The target is a HAD-superfamily hydrolase from Halobacteria: MTELDAVVFDLDSTLCVSTQDDEAIHRAIFERTGIPAFFEPADLHAIDWSALPEAGSERAHYENMYRAVAREVGADPDHAPALAEATVEVMDPAAVAFREGAADALAYARDRYDLALLTNGSEDSQLPKVERLGVADCFETAVCCGPGTGIESKPHPEPFERALDALGTAPERTAYVGDRHDGDVVGAHAAGMRSVWVPTGVPGRDHPEDPDPAPTHRLDGMNELVDIL

The starting binder is a nanobody (VHH) of 118 residues: EVQLVESGGGLVQPGGSLRLSCAASGYTFFIGDMGWYRQAPGKGREFVAAITRGGGTEYADSVKGRFTISRDNSKNTVYLQMNSLRAEDTAVYYCAADRFGNGDFDYWGQGTQVTVSS

The predicted pose of the binder on its target:
Amino acid sequence: MTELDAVVFDLDSTLCVSTQDDEAIHRAIFERTGIPAFFEPADLHAIDWSALPEAGSERAHYENMYRAVAREVGADPDHAPALAEATVEVMDPAAVAFREGAADALAYARDRYDLALLTNGSEDSQLPKVERLGVADCFETAVCCGPGTGIESKPHPEPFERALDALGTAPERTAYVGDRHDGDVVGAHAAGMRSVWVPTGVPGRDHPEDPDPAPTHRLDGMNELVDIL
Amino acid sequence: EVQLVESGGGLVQPGGSLRLSCAASGYTFFIGDMGWYRQAPGKGREFVAAITRGGGTEYADSVKGRFTISRDNSKNTVYLQMNSLRAEDTAVYYCAADRFGNGDFDYWGQGTQVTVSS
């Protein structure tokens, strides 16, 4: 029986999933403005993106986009300012919900172990999700790594070493829980940690049939985490 | 769904330069980080460079000091300026983007060939 002192969690696709997709945003924008939908999301590929005017803001860029697609489909381009404003108001980068089983798994681990978060992405991107989920108090530290952070991305050892140093735990007594083989399992293995792989099964994600290195545990869902902690 | 299209690949002599471009289309406000990966024949896809919406960058050790990533958010375009090219830089270069707030590169282009040969 292997004893653990700490658990390190990945964020995206491990603890939480996004609640906004193209169809949801598309519907929300037209609903908010009251404008009858006059294009489908796929029509956006038909406009000449290289010919769009320079934009000094995201709202101005969205306005240029809506004006162009309206012209492409023969609709009234004067809808564009209202659609652009609605886009700014509707778009929420931190629109996440717990992955199925993740809230209960996190609560179980919180009662028994020291916890850290280790996630690719900047603090500006990742910390609002943690706040939205209401779980900031669960973690002794949150390591945000990747471009612009000053910390190398997973599977580089640096972010794992920072999490271990902050926890003050031995790697072999620390579990890393993540959904990707190429960043999470590979990185945890290289750092000497126990790896808990909880793949999402999403096509196109790194989901090798014969993973090398092999994870310490492979789970079918976050609800199974309590069975191995 | 966001689509990514690379351009600017080609044949170049060692020590030469190329500039790759990648343009995104669709509901591009979902795009967060953008990056470049490459794949040589018989090898896995390897990280080259990434850039945030705010301009923060990361480079693979093998390209630091030679390659520069940049982006124009108004055109949803990311660029890779490749200088001091070497034979080992020969690969298909893929543009990648993460879904905003996802932390993973979920969108991929079709790739553009870069060949460094004397």
């Amino acid at each position: 029986m292997t004893e653990l002192d700490a658990v390190v969690f990945d964020l995206d696709s491990t603890l939480c999933v996004s609640t906004q997709d193209d169809e949801a945003i598309h519907r929300a924008i037209f609903e908010r403005t009251g404008i009858p939908a006059f294009f489908e999301p796929a029509d956006l590929h038909a406009i000449d993106w290289s010919a769009l005017p320079e934009a000094g803001s995201e709202r101005a860029h969205y306005e240029n986009m809506y004006r162009a697609v309206a012209r492409e489909v023969g609709a009234d381009p004067d809808h564009a300012p209202a659609l652009a404003e609605a886009t700014v108001e509707v778009m929420d980068p931190a629109a996440v919900a717990f992955r199925e089983g993740a809230a209960d798994a996190l609560a179980y681990a919180r009662d028994r172990y020291d916890l850290a978060l280790l996630t690719n992405g900047s603090e500006d991107s990742q910390l609002p999700k943690v706040e939205r989920l209401g779980v900031a108090d669960c973690f002794e530290t949150a390591v945000c790594c990747g471009p612009g952070t000053g910390i190398e991305s997973k599977p580089h050892p640096e972010p794992f070493e920072r999490a271990l140093d902050a926890l003050g735990t031995a790697p072999e007594r620390t579990a890393y829980v993540g959904d990707r083989h190429d960043g999470d399992v590979v990185g945890a293995h290289a750092a000497g940690m126990r790896s808990v792989w909880v793949p999402t099964g999403v096509p196109g994600r790194d989901h090798p049939e014969d993973p090398d290195p092999a994870p310490t545990h492979r789970l079918d869902g976050m609800n199974e985490l309590v069975d191995i902690l | 769904e966001v689509q990514l299209v690379e351009s600017g690949g080609g044949l170049v002599q060692p020590g030469g330069s190329l500039r790759l471009s990648c343009a995104a289309s669709g509901y591009t406000f979902f795009i967060g980080d953008m990056g470049w990966y490459r794949q040589a024949p018989g090898k896995g896809r390897e990280f080259v460079a990434a850039i945030t919406r705010g301009g923060g960058t990361e480079y693979a050790d093998s390209v630091k000091g030679r390659f520069t990533i940049s982006r124009d958010n108004s055109k949803n375009t990311v660029y890779l300026q490749m200088n001091s090219l070497r034979a080992e830089d020969t690969a298909v270069y893929y543009c990648a983007a993460d879904r905003f707030g996802n932390g993973d590169f979920d969108y991929w282009g079709q790739g553009t060939q870069v060949t460094v040969s004397s």

The site spans a helical region of the target, with hydrophobic residues such as I25, L44 and Y62, a loop around P147, and a charged patch that includes D12, D179, R180 and R205. The nanobody's CDR1 faces the helices, CDR2 the loop and CDR3 the charged patch. Residues are numbered sequentially along each chain, without an antibody numbering scheme.

All structures and outcomes here are a model's predictions, plausible but untested by experiment. Each variant is built on the best design so far, called the reference, and compared with it.

## Position 29 and CDR3

Problem: How does the starting design respond to F29D/G101R/N102T/D104E?

Solution: It ranks worse, so the start remains the reference. Binder F29 lies against target I25, Y62, T87 and M91, and aspartate keeps only Y62 and M91. In CDR3, E104 trades a salt bridge with target R205 for one with R180, but approaches the target's acidic D182. A charge on a largely hydrophobic surface is a plausible cost, though the edits cannot be separated.

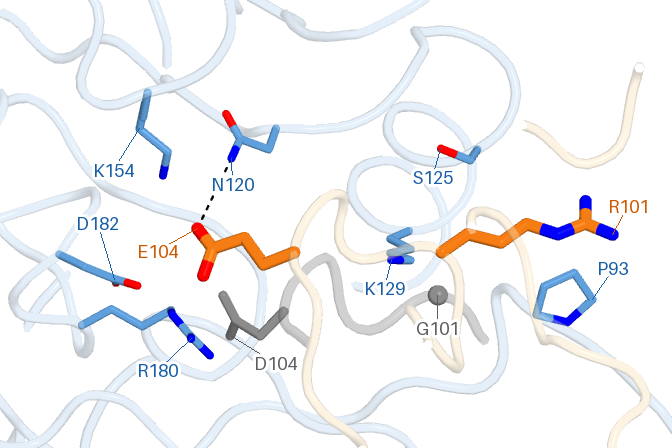
D104E and G101R near target N120, K129, R180 and D182, with old side chains gray, new ones orange and target residues blue. Each close-up shows one of several predicted models, with close polar atoms joined by dashes; the discussion ignores those that don't recur across predictions.

## Isoleucine and serine in CDR3

Problem: What does F100I/G103S do to predicted binding?

Solution: It stays about the same, and the reference is kept. Isoleucine rests on target P93 just as phenylalanine does. Serine adds hydrogen bonds to target D12 and the backbone of N120, where glycine offers almost nothing. Those bonds may only repay the cost of taking polar groups out of water.

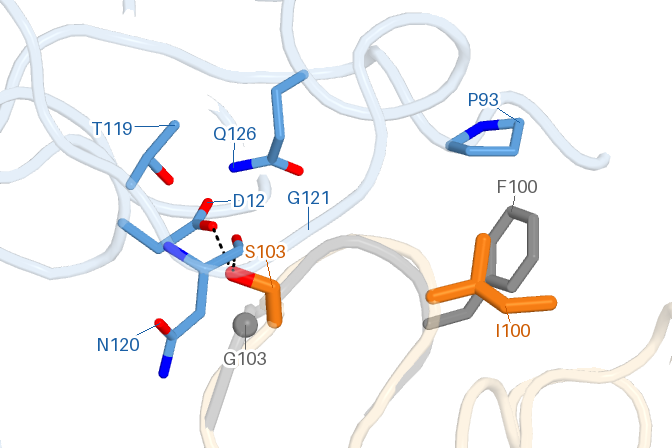
G103S and F100I beside target D12, P93 and N120.

## Edits in all three loops

Problem: Where does F30P/E58Y/R99Y/D104E rank?

Solution: Far worse, and it is set aside. Proline gives up binder F30's packing against target Q20, D21, D22 and I25. Binder Y58 leaves target P147 and S153 for S122, D124 and G148, while Y99 loses arginine's hydrogen bond to the target's Q20 backbone. The whole nanobody shifts and framework contacts with target H45 are lost, so the damage is hard to assign to one edit.

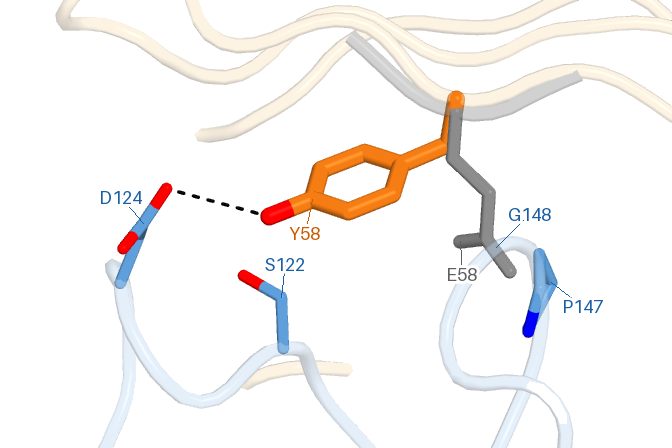
E58Y near target S122, D124, P147 and G148, with the old binder overlaid on the new pose.

## Glutamine, lysine and leucine

Problem: Which way does F29Q/R53K/R99L move computed binding?

Solution: It goes up, and this variant becomes the reference. Binder Q29 touches target Y62 and M91, as the earlier aspartate did, but carries no charge. K53 preserves the salt bridge to the target's E58, and L99 drops the hydrogen bond to target Q20. Elsewhere, binder Y27 gains target I25, and framework S74 engages target E54 and A55 more fully. The edited residues' own contacts do not explain the gain.

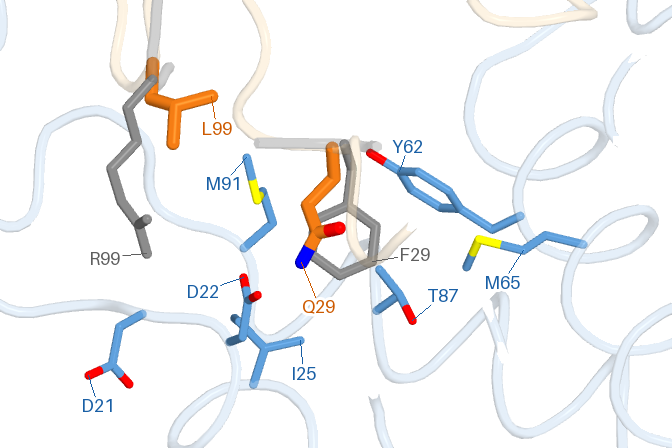
F29Q and R99L with target I25, Y62, T87 and M91.

## Moving a charge along CDR3

Problem: How does D98S/F100I/N102D/G103S compare with the new reference?

Solution: It ranks better, and all four edits carry forward. Binder I100 settles on target P93 and S103 on N120, while position 98 makes no lasting contact either way. D102 stays against target D12 despite their like charges, and over in CDR1, T28 gains target W49 and H61. F100I/G103S made little difference earlier, which hints that D98S, N102D or the combination matters, perhaps through loop shape.

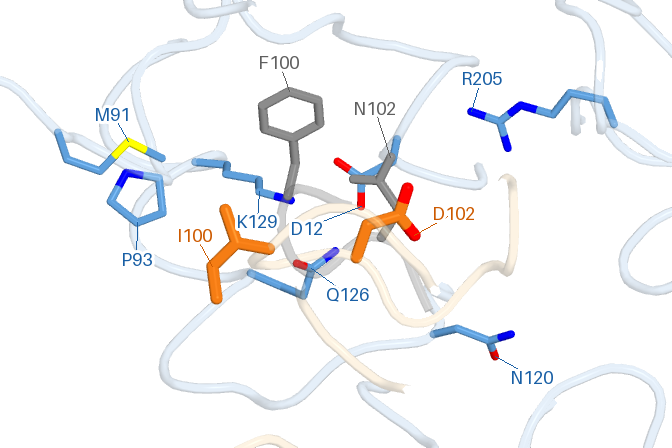
N102D and F100I among target D12, P93, K129 and R205.

## Positions 53 and 99

Problem: Does K53R/L99G change predicted affinity?

Solution: Hardly at all, so the reference stands. Binder R53 forms a salt bridge with target E58, which lysine only grazes in this reference, but the ranking does not reward it. Neither leucine nor glycine at binder position 99 holds on to the target, which may explain why that side chain is dispensable here.

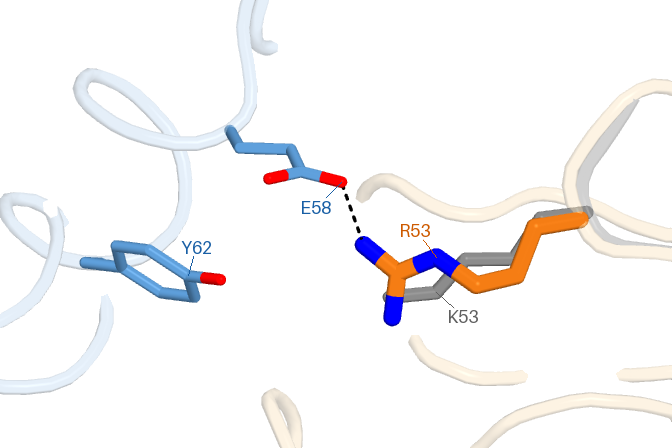
K53R next to target E58 and Y62.

## Two trims and a charge reversal

Problem: What follows from Y27F/T28S/E58R?

Solution: Predicted binding is much weaker, and the edits are dropped. Binder F27 still sits among the target's helices, but lacks tyrosine's hydroxyl and the hydrogen bond to target H26. S28 loses threonine's packing on target W49, Y62 and M65 and its bond to H61. Binder R58 lets go of target P147 and S153, even though a positive charge might seem to suit nearby E152. Any of these losses could contribute.

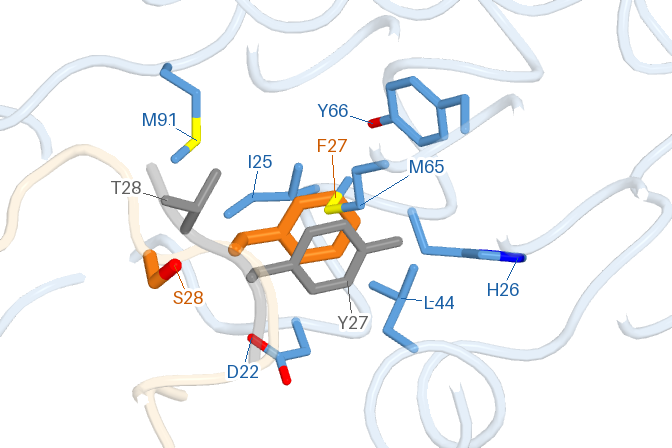
Y27F and T28S with target D22, H26, L44, M65 and Y66.

## Polar edits in CDR1 and CDR2

Problem: How does G26S/Y27R/D33N/G56N fare?

Solution: It ranks far worse and is discarded. The model cannot place this nanobody reliably, so there are no new contacts to read. In the reference, binder G26, D33 and G56 only brush the target, whereas Y27 fills a pocket lined by target I29, F39, P41, L44 and Y66. A charged arginine there is the natural suspect, although replacing glycines can also strain a loop.

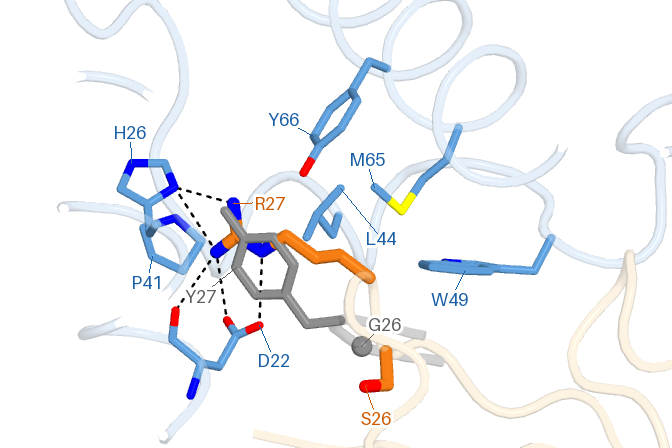
Y27R and G26S with target H26, P41, L44 and W49.

## Valine and arginine

Problem: What is the effect of Q29V/K53R?

Solution: Computed binding is essentially level, and the reference is unchanged. Binder V29 covers the same target residues as glutamine: Y62, T87 and M91. R53 pairs with target E58 and adds a hydrogen bond to Y62, yet the extra polar contacts again bring no clear benefit.

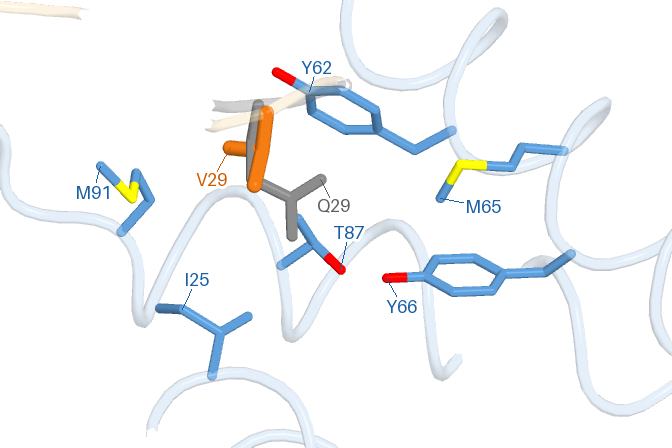
Q29V against target Y62, T87 and M91.

## An aspartate and two phenylalanines

Problem: Is predicted affinity higher or lower with G26D/Y27F/G56F?

Solution: Much lower, so none of the edits is kept. Binder D26 brings a negative charge close to target D22, and F27 again fills the pocket without bonding to H26. Neighboring binder T28 loses its hold on target H61 and Y62. F56 does add packing on target P147 and G148, but that apparently cannot offset the disturbance in CDR1.

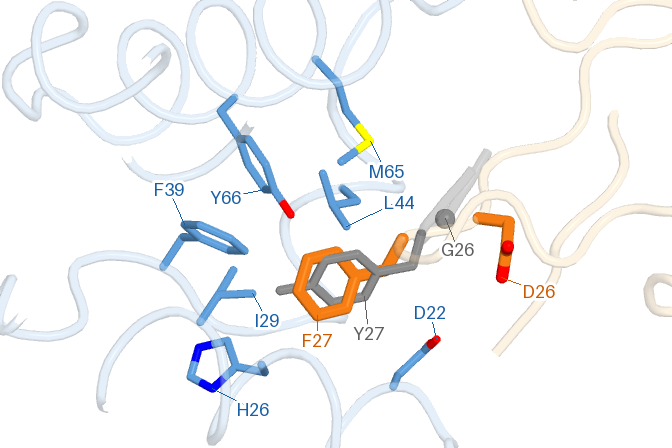
Y27F and G26D near target D22, H26, F39 and L44.

## Positions 27, 30 and 104

Problem: What happens with Y27R/F30M/D104H?

Solution: Computed binding falls sharply, and the reference stays. No dependable binding arrangement emerges, as with the previous variant containing Y27R. These edits replace the pocket tyrosine, the ring that lies on target I25 and M91, and an acid that meets target N120 and R180. The repeat suggests that arginine suits the pocket poorly, without isolating it.

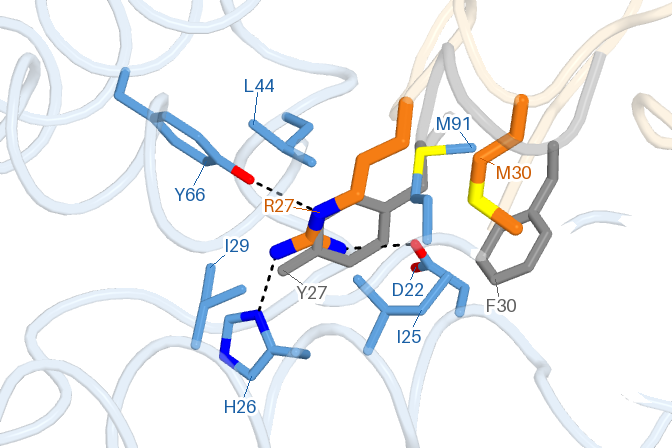
Y27R and F30M with target I25, H26, L44 and M91.

## Rearranging the CDR1 aromatics

Problem: How does Q29Y/F30V/E58D rank?

Solution: Far worse than the reference, which is retained. Binder Y29 takes up target H26, I29 and Y66, normally partners of binder Y27, suggesting that the loop has slipped. V30 only skims the surface that phenylalanine covered, and framework contacts with target H45 are lost. In CDR2, the shorter D58 keeps its charge but no longer bonds to target S153.

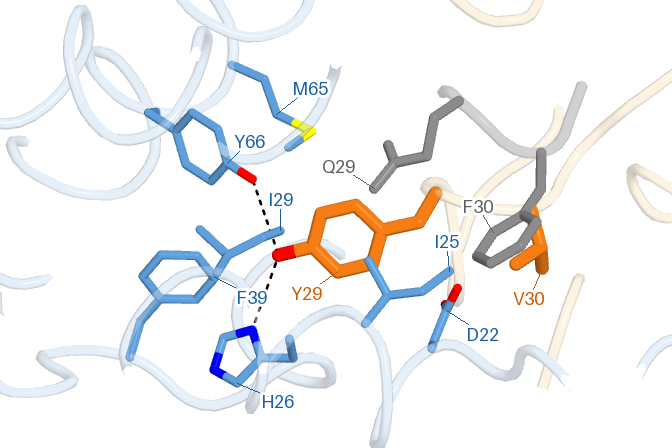
Q29Y and F30V beside target D22, I25, H26 and Y66.

## Valine and asparagine in CDR1

Problem: What does Q29V/G32N do?

Solution: Predicted binding is stronger, making this the new reference. Binder V29 keeps target Y62, T87 and M91, and position 32 has no persistent contact before or after. Elsewhere, binder Y27 gains target I25 and CDR2 gains packing on G146 and P147, while some CDR1 packing is lost. Since Q29V was neutral alongside K53R, N32 may help indirectly by shaping the loop, but the contacts do not settle it.

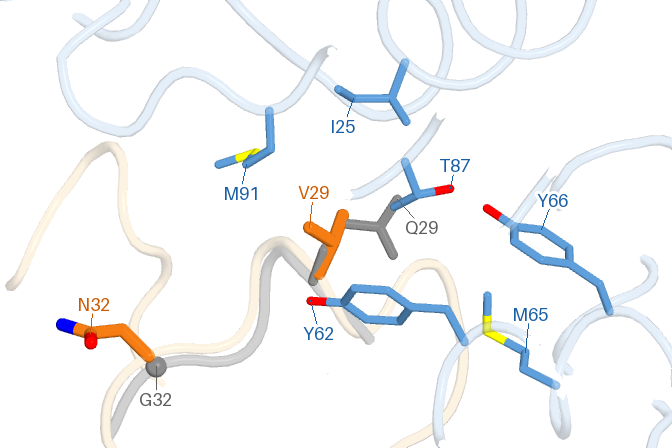
Q29V and G32N with target I25, Y62, T87 and M91.

## Positions 28 and 58

Problem: How does computed binding respond to T28I/E58N?

Solution: It goes down steeply, and both edits are left behind. Binder I28 touches target W49 and M65 but has no hydroxyl to bond with H61. N58 keeps target P147 and a hydrogen bond to S153, yet loses the bond to that residue's backbone and the packing on G146 and E152. Precise polar contacts probably matter at one or both positions.

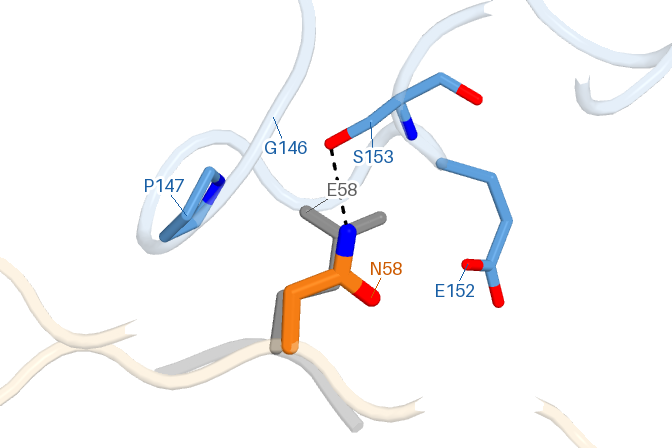
E58N at the target loop containing G146, P147, E152 and S153.

## Positions 51 and 104

Problem: Where does I51N/D104E land?

Solution: It ranks worse and is not adopted. Binder E104 adds contacts with target N120 and R205 while remaining near the acidic D10. Binder position 51 scarcely meets the target in either form, so these contacts do not explain the decline. That isoleucine usually faces into a nanobody's core, and a polar replacement might unsettle CDR2, consistent with binder A50 losing target P147.

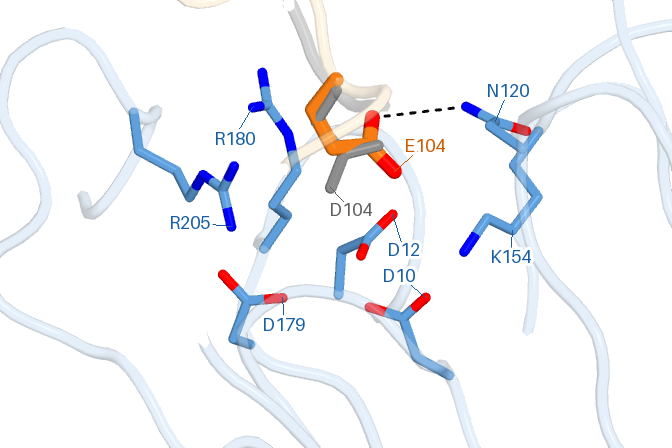
D104E among target D10, N120, R180 and R205.

## Glycines and acids

Problem: What comes of G26S/G101D/D102P/D106Y?

Solution: Predicted affinity is far lower, and the reference holds. The model finds no convincing placement for this variant. In the reference, binder D102 forms a salt bridge with target R205, and D106 with both R180 and R205. The variant removes those acids and puts a new one near target D12. Lost charge pairing is a reasonable explanation, as is a backbone constrained by proline and fewer glycines.

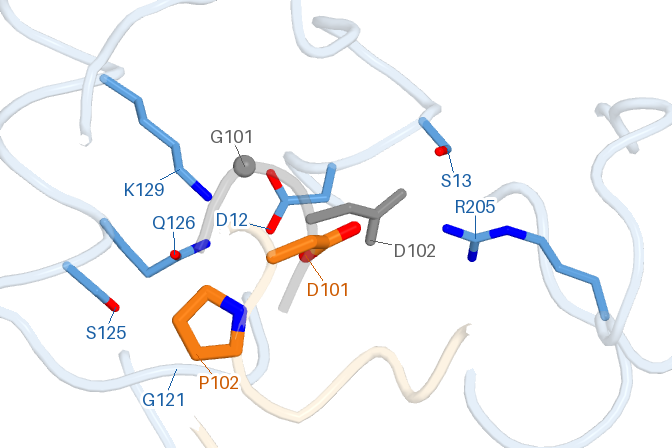
D102P and G101D near target D12, S13, K129 and R205, with the variant overlaid on the earlier design's pose.

## Tryptophan, arginine, serine and glycine

Problem: How does Y27W/K53R/D102S/D106G compare?

Solution: It ranks far worse and is not carried forward. Binder W27 occupies the pocket but loses target I29, Y66 and the hydrogen bond to H26. S102 and G106 give up the salt bridges to the target's arginines, while R53 maintains the one to target E58. K53R appeared in neutral variants before, so the pocket edit and the missing acids are likelier causes.

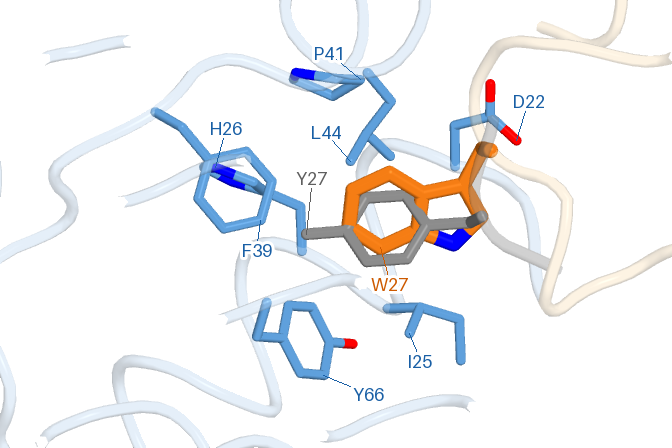
Y27W with target H26, F39, P41, L44 and Y66.

## The resulting design

The best design is the Q29V/G32N variant, which ranks far better than the start and has a confidently predicted interface. Relative to the start, it carries F29V/G32N/R53K/D98S/R99L/F100I/N102D/G103S.

Its sequence is: EVQLVESGGGLVQPGGSLRLSCAASGYTVFINDMGWYRQAPGKGREFVAAITKGGGTEYADSVKGRFTISRDNSKNTVYLQMNSLRAEDTAVYYCAASLIGDSDFDYWGQGTQVTVSS

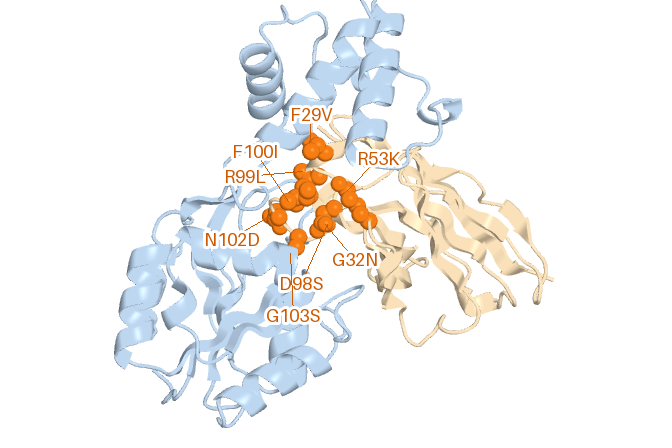
The whole final complex, with the target pale blue, the binder pale orange and side chains that differ from the start as orange spheres.

## What this target wants

Every variant combines edits, so preferences at single positions are inferences. In CDR1, the predictions favor tyrosine at 27, which fills a mostly hydrophobic pocket and bonds to target H26. All variants with phenylalanine, tryptophan or arginine there rank far worse. The predictions also favor binder T28, with its bond to target H61, and F30, with its ring against target I25 and M91. Binder position 29 accepts valine or glutamine, whereas variants with aspartate or tyrosine fall behind.

In CDR2, glutamate at 58 appears to have the length and chemistry to bond with both the side chain and backbone of target S153. Binder position 53 takes lysine or arginine about equally well. The framework adds support, with E1, Q3 and S25 at target H45, and S74 and K75 at target E54.

In CDR3, the predictions favor aspartates at 102, 104 and 106, facing target R180 and R205, while position 99 needs no target contact. They argue against removing those acids, lengthening binder D104 to glutamate, or placing charge at binder positions 26, 27 and 29. The variants that rank better all keep binder Y27, T28, F30, E58, D104 and D106 and adjust the residues around them.